Mutating a minibinder against an actinomycete helix-turn-helix regulator

The target was a helix-turn-helix transcriptional regulator from Actinomycetes, possibly one domain of it: MIDGSCQTFVSDCQVRAAAELINHAWDPVVLSALRLGPTRRKELLMRIAGVSDKVLTQALQRLQARGLVVKVSSTDQASGRAGVVYQLSMLGESFANGPLAQLAQWAADNQDELVGPSATS

The starting binder was a helical protein of 67 residues: QTFIEALEESSSPRARQVTGIFMFHTAEEIQRARRRGDEEAVRRLERDMRRLARAYARLEEEERAAQ

A model of the two together, with the target as the first chain:
Amino acid sequence: MIDGSCQTFVSDCQVRAAAELINHAWDPVVLSALRLGPTRRKELLMRIAGVSDKVLTQALQRLQARGLVVKVSSTDQASGRAGVVYQLSMLGESFANGPLAQLAQWAADNQDELVGPSATS
Amino acid sequence: QTFIEALEESSSPRARQVTGIFMFHTAEEIQRARRRGDEEAVRRLERDMRRLARAYARLEEEERAAQ
């Protein structure tokens, strides 16, 4: 019996999808980095402090699978080799500018409560 | 003791998720600093992000070992 389609409990599927994004801390971080515009993978790796090559690959794969990030190919006419940039999809732009931006603001507004007295320095 | 120092020293079950939230907040602060051209702020925030990333990786490993 394959009932993992979420057709019966639409709001539960939406909550689960959002929770999966939050469960992998690097996924929102990559979306944040791509708000600056289309970016080659090597530049993304340099732009995101602290991420490893393997972790970045996994985050990009998850974000592409969710339809939030797209990989755009182009051909460098001088070399004849394809170049690749990553960018936010239309859905990714909407998510990053809406709920993701709201989450960042909420975290900033509640920083002291999230970590307690030791964060008051 | 700073906020990041508190997370580096924490072993609580919630610490990984809290660290992840603040990695995301720090990422947004980096982008804002870049847009305004504040290179000193970018360098400071990138140091913070590297510390948070290390804390996050440690906490992931501790959760895995506790299962």
């Amino acid at each position: 019996m394959i009932d993992g389609s979420c057709q019966t409990f639409v709001s539960d599927c939406q909550v689960r999808a959002a929770a999966e994004l939050i469960n992998h801390a690097w996924d929102p971080v990559v979306l944040s980095a791509l708000r600056l515009g289309p970016t080659r993978r090597k530049e993304l790796l340099m732009r995101i402090a602290g991420v490893s090559d393997k972790v970045l690959t996994q985050a990009l794969q998850r974000l592409q699978a969710r339809g939030l990030v797209v990989k755009v190919s182009s051909t460098d006419q001088a070399s004849g080799r394809a170049g690749v940039v990553y960018q936010l999809s239309m859905l990714g732009e909407s998510f990053a500018n809406g709920p993701l931006a709201q989450l960042a603001q909420w975290a900033a507004d509640n920083q002291d409560e999230l970590v307690g007295p030791s964060a008051t320095s | 003791q700073t906020f990041i120092e508190a997370l580096e020293e924490s072993s609580s079950p919630r610490a990984r998720q809290v660290t992840g939230i603040f990695m995301f907040h720090t990422a947004e602060e980096i982008q804002r600093a870049r847009r305004r051209g504040d290179e000193e702020a970018v360098r400071r925030l990138e140091r913070d992000m590297r510390r948070l990333a290390r804390a996050y990786a440690r906490l992931e490993e501790e959760e895995r070992a506790a299962q």

The site was mostly helical. The binder's second helix lay across target A25, W26, P28, V29, S32, R35 and L36, and also met the stretch from L100 to V115. Its third helix reached target W26 and the loop residues A49 and G50.

Every structure here was computed, and every verdict on binding came from those models, without measurement. Mutations always refer to the binder, and each mutant was compared with the parent sequence, the best design up to that point.

The first mutant, F24I, replaced a phenylalanine resting on target P28, L100 and A104. It was predicted to strengthen binding and became the parent sequence. Isoleucine kept P28 and L100, while binder H25 gained contact with target A104 and a hydrogen bond to its backbone. The smaller hydrophobic side chain may have let the helix settle more snugly.

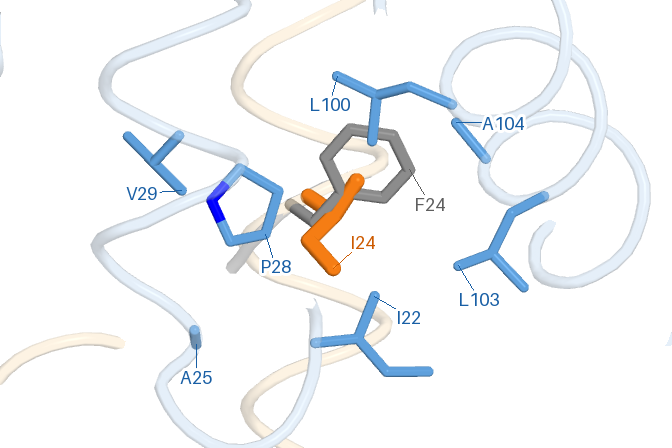
F24I near target P28, L100 and A104, with the old side chain gray, the new one orange and target residues blue. These views use one predicted model apiece and draw its polar contacts as dashes; the text goes by what most predictions agree on, which may be fewer bonds.

H25I+R35Y+R50S altered that histidine, which also touched target A108, along with arginines against target L36 and A49. Predicted binding weakened. Binder I25 lay on target A107 and A108, Y35 found no lasting partner, and S50 only grazed the loop. Isoleucine cannot supply histidine's hydrogen bond, but any of the three mutations could have been responsible.

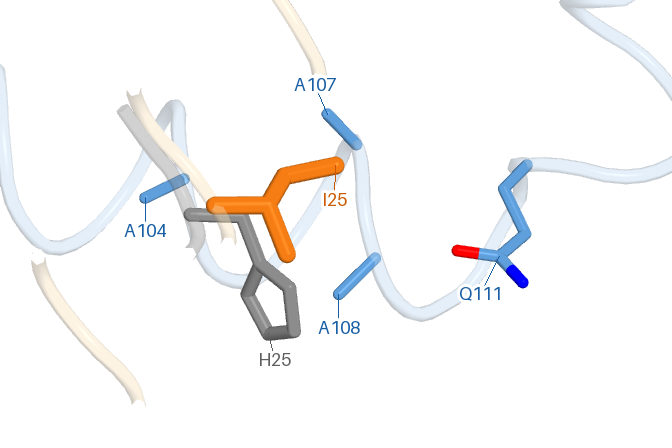
H25I beside target A104, A107 and A108.

G20W put a tryptophan where glycine had only brushed target A25. This was predicted to weaken binding. The new residue met target I22, A25 and P28 and hydrogen-bonded to the A25 backbone, but binder R16 lost its hydrogen bonds to target N23, and binder M23 left A25. The bulky ring probably gained its contacts by displacing its neighbors.

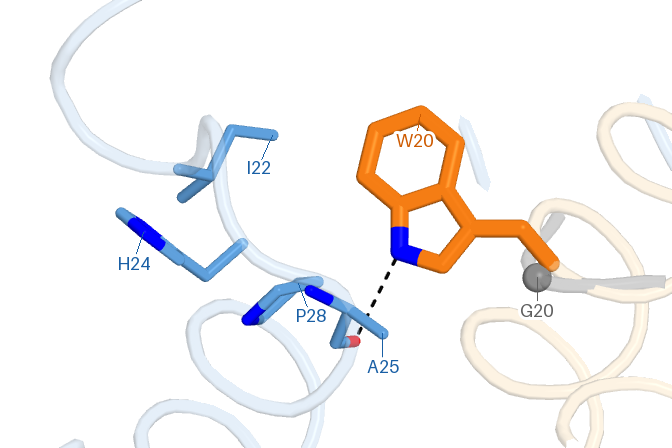
G20W with target I22, A25 and P28.

In A27V+E28A+R50K, the original alanine sat on target V29, the glutamate hydrogen-bonded to target S32 and formed a salt bridge with target R35, and the arginine touched target A49. The models indicated weaker binding. Binder V27 pressed on target V29 and S32, A28 hardly reached S32, and K50 kept A49. Crowding at 27 or lost contact at 28 could explain the result.

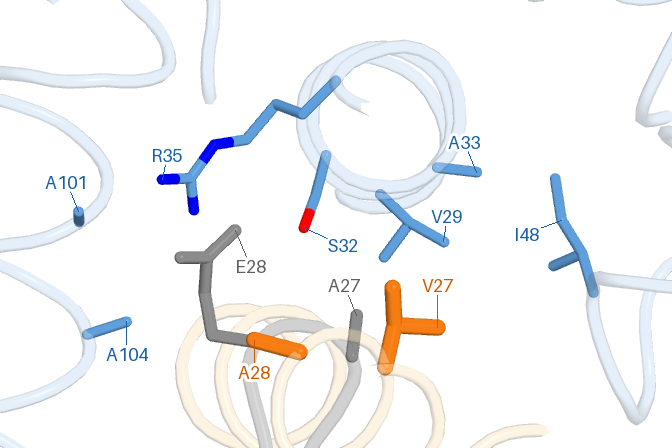
A27V and E28A near target V29, S32 and R35.

E46D shortened an acidic side chain lying against target A49. Predicted binding was essentially unchanged, and the parent sequence stayed. Aspartate made the same contact, suggesting that the extra length mattered little.

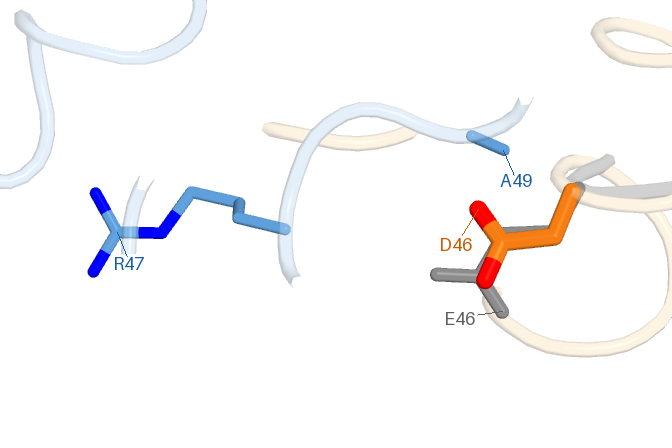
E46D beside target R47 and A49.

A6K+F22D+E28K changed an alanine grazing target V115, a phenylalanine covering target Q111, L114 and V115, and the glutamate paired with target R35. The combination was predicted to weaken binding severely. No reliable bound arrangement emerged. An aspartate on a hydrophobic patch and a lysine facing an arginine were both plausible liabilities.

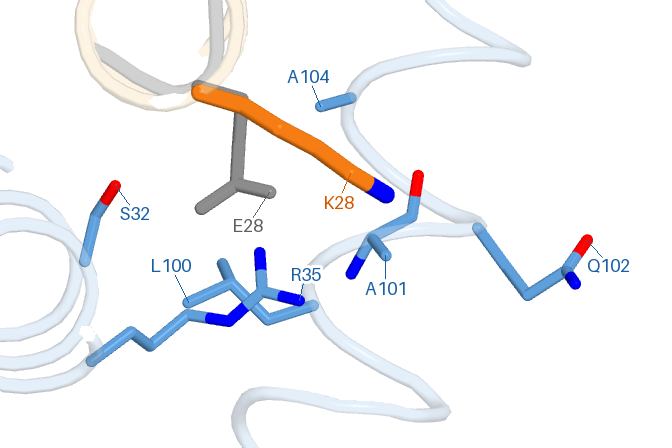
E28K, laid onto the parent's pose, near target S32, R35 and A104.

R14N+Q17Y+M23I replaced an arginine with no steady partner, a glutamine skimming target N23, and a methionine on target A25 and W26. Binding was expected to weaken. The new residues made much the same contacts, but the binder shifted, and its V18 and I21 left target L114 and A107. Branched isoleucine may have fitted less easily than flexible methionine, though it was never tested alone.

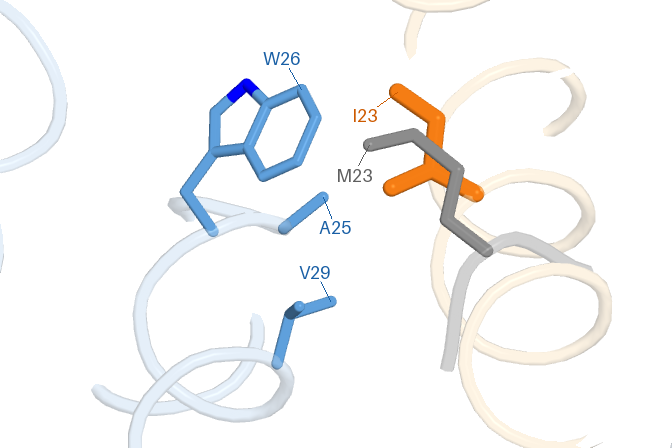
M23I with target A25, W26 and V29.

F22M+Q31A+Y56D changed the phenylalanine on target Q111, L114 and V115, a glutamine on target S32 and L36, and a tyrosine hydrogen-bonded to the target backbone at N23 and A25. Predicted binding fell sharply. Binder M22 retained only Q111, A31 lost steady contact, and D56 scarcely reached the target. Hydrogen bonds from binder R16 and H25 also vanished, suggesting that several anchors had loosened together.

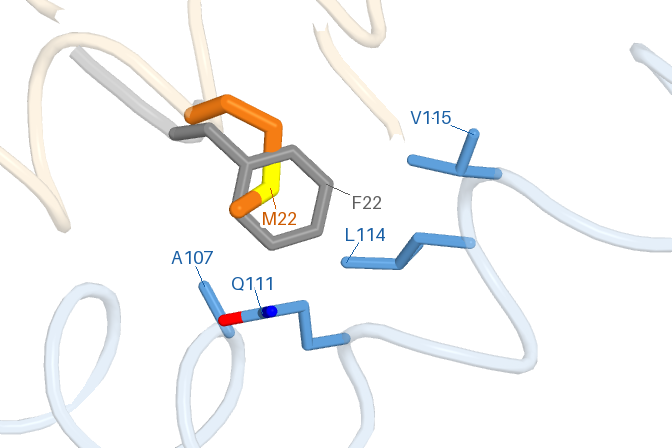
F22M near target Q111, L114 and V115.

A53Q enlarged an alanine nestled against target W26 and G50. It was predicted to weaken binding greatly, and the complex could not be modelled with confidence. A methyl group between a tryptophan and a loop backbone probably left little room for more.

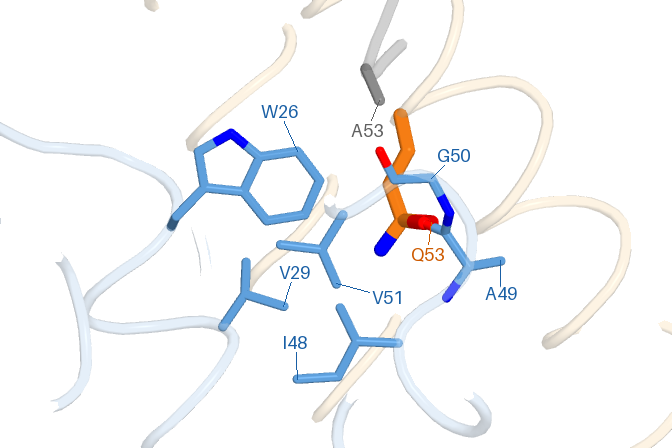
A53Q among target W26, A49 and G50.

R34D replaced an arginine that hydrogen-bonded to the backbone of target R47, despite their like charges. The prediction was weaker binding. Aspartate made no steady contact. Reversing the charge might look attractive, but the short side chain apparently could not reach R47, and it could not donate the hydrogen bond.

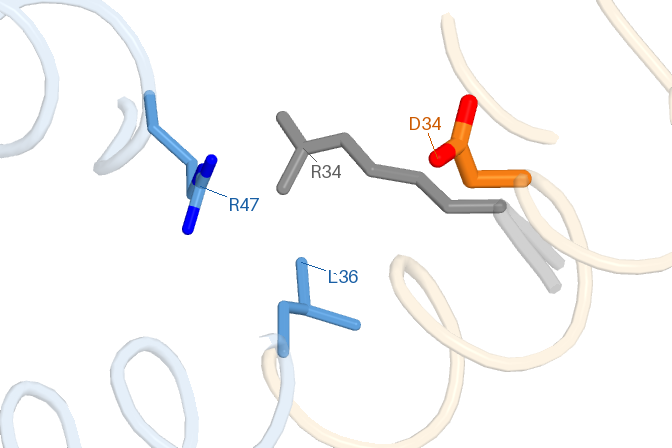
R34D near target L36 and R47.

F3P+E28V+A55V changed a phenylalanine on target Q111 and V115, the glutamate touching target S32, R35 and A104, and an alanine without steady contact. This mutant was predicted to strengthen binding, and all three mutations entered the parent sequence. Binder P3 kept V115, V28 kept A104, and V55 stayed clear, while binder Q31 now leaned on target R35. The salt bridge was dispensable in this combination. Valine may have suited the nonpolar A104 surface, but no single mutation could be credited.

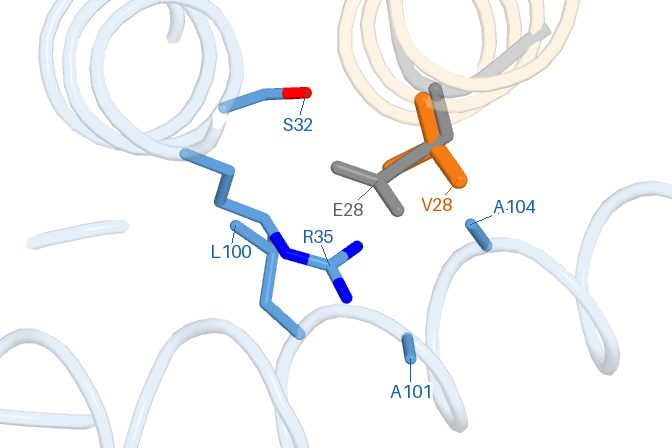
E28V beside target S32, R35 and A104.

M23R introduced a charge where methionine lay on target A25 and W26. Predicted binding became much weaker, with no trustworthy placement of the binder. Burying arginine against this hydrophobic surface would probably cost it water without providing an acidic partner.

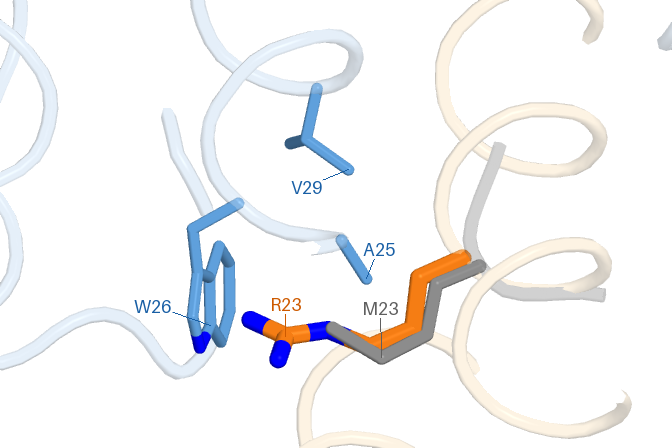
M23R, laid onto the parent's pose, with target A25, W26 and V29.

A53P returned to the alanine against target W26 and G50. It was predicted to weaken binding drastically, and the models settled on no convincing complex. Proline lacks the backbone NH that a helix needs, so it may have distorted a closely fitted segment.

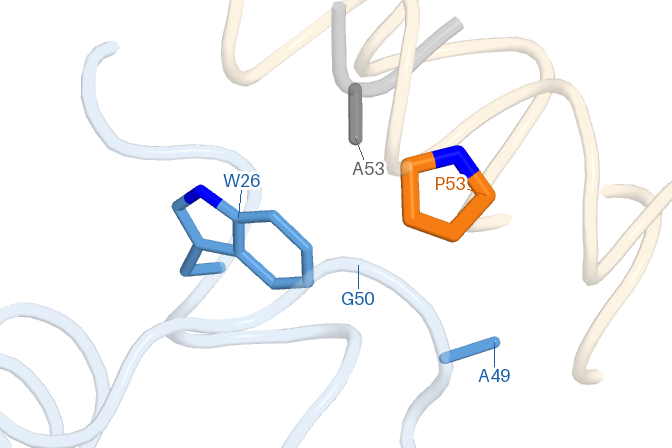
A53P near target W26, A49 and G50.

S10G+H25F+R50A replaced a serine and a histidine hydrogen-bonded to the target backbone at A119 and A104, respectively, and the arginine on target A49. Modelled binding weakened. Binder F25 still covered target A104 and A108 but made no hydrogen bond, and neither G10 nor A50 held a contact. These losses, with that of the bond from binder R34 to target R47, probably added up.

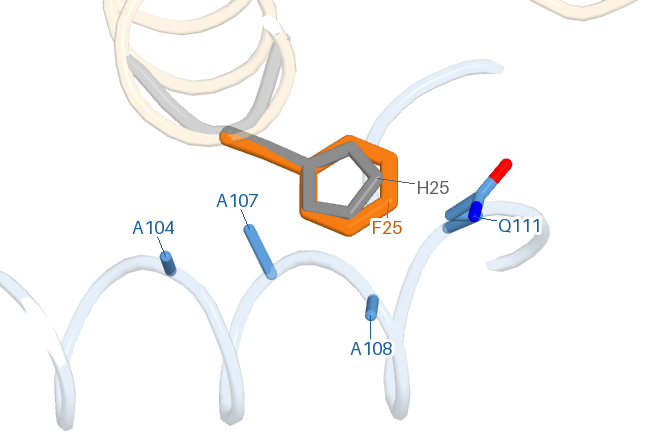
H25F with target A104, A107 and A108.

A53L offered target W26 and G50 a larger hydrophobic residue in place of alanine. Binding was predicted to be far weaker, again without a dependable pose. Leucine is nonpolar and favors helices, so lack of space became the simplest explanation shared by all three substitutions here.

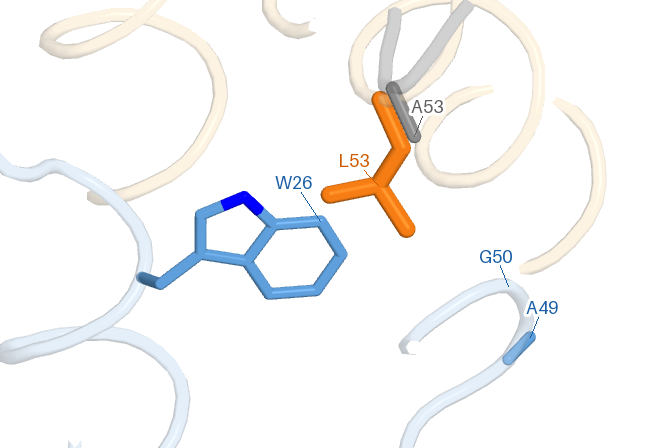
A53L beside target W26, A49 and G50.

I24L+H25Y+Q31A changed the isoleucine on target P28, L100 and L103, the histidine bonded to target A104, and the glutamine now touching target R35 and L36. Together they were predicted to weaken binding. Binder L24 kept its partners and added A104, but Y25 touched only target A108, and A31 gave up a hydrogen bond to target R35. The losses at 25 and 31 seemed the likelier causes.

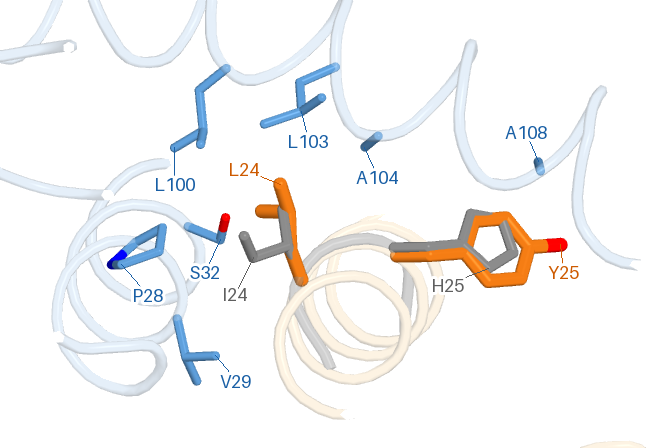
I24L and H25Y near target P28, L100, A104 and A108.

F22M alone replaced the phenylalanine on target Q111, L114 and V115. It left predicted binding about the same and was not carried forward. Methionine kept Q111 and V115, and binder V18 gained V115, perhaps compensating. This pointed to Q31A or Y56D in the earlier triple mutant, although the parent sequence had since changed.

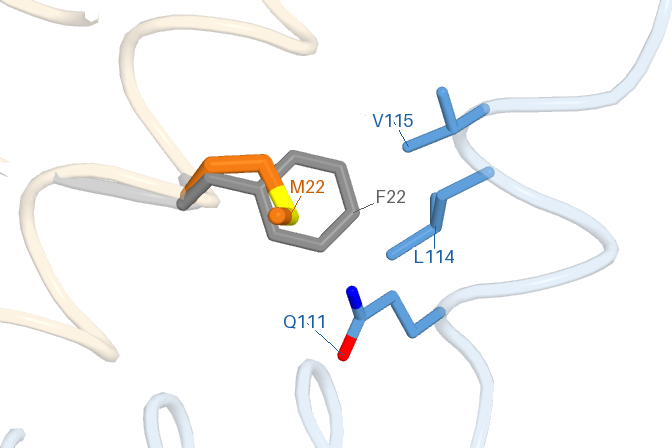
F22M with target Q111, L114 and V115.

The best design carried F3P+F24I+E28V+A55V, had a confidently modelled interface, and was predicted to bind more strongly than the start: QTPIEALEESSSPRARQVTGIFMIHTAVEIQRARRRGDEEAVRRLERDMRRLARVYARLEEEERAAQ

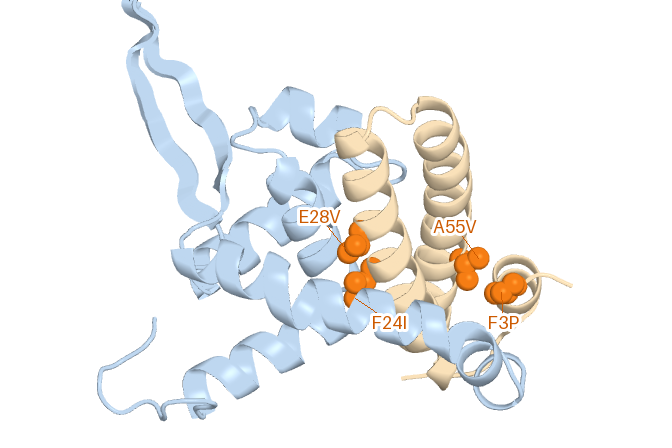
The final complex, with the target pale blue, the binder pale orange and side chains that differ from the start as orange spheres.

For this target, the predictions favor a hydrophobic face on the binder's second helix: phenylalanine or methionine at 22 for target Q111 and V115, methionine at 23 for target A25 and W26, and isoleucine over phenylalanine at 24 for target P28 and L100. They favor small residues in tight places, especially alanine at 53 and glycine at 20.

Around that core, they favor side chains that hydrogen-bond to the target backbone. The clearest case was binder R34 with target R47, while binder H25 and Y56 were supported only by combined mutants. Binder position 46 accepted either acidic residue, and position 28 did not require a salt bridge. The predictions argue against arginine at 23, aspartate at 34, tryptophan at 20, and bulk or proline at 53.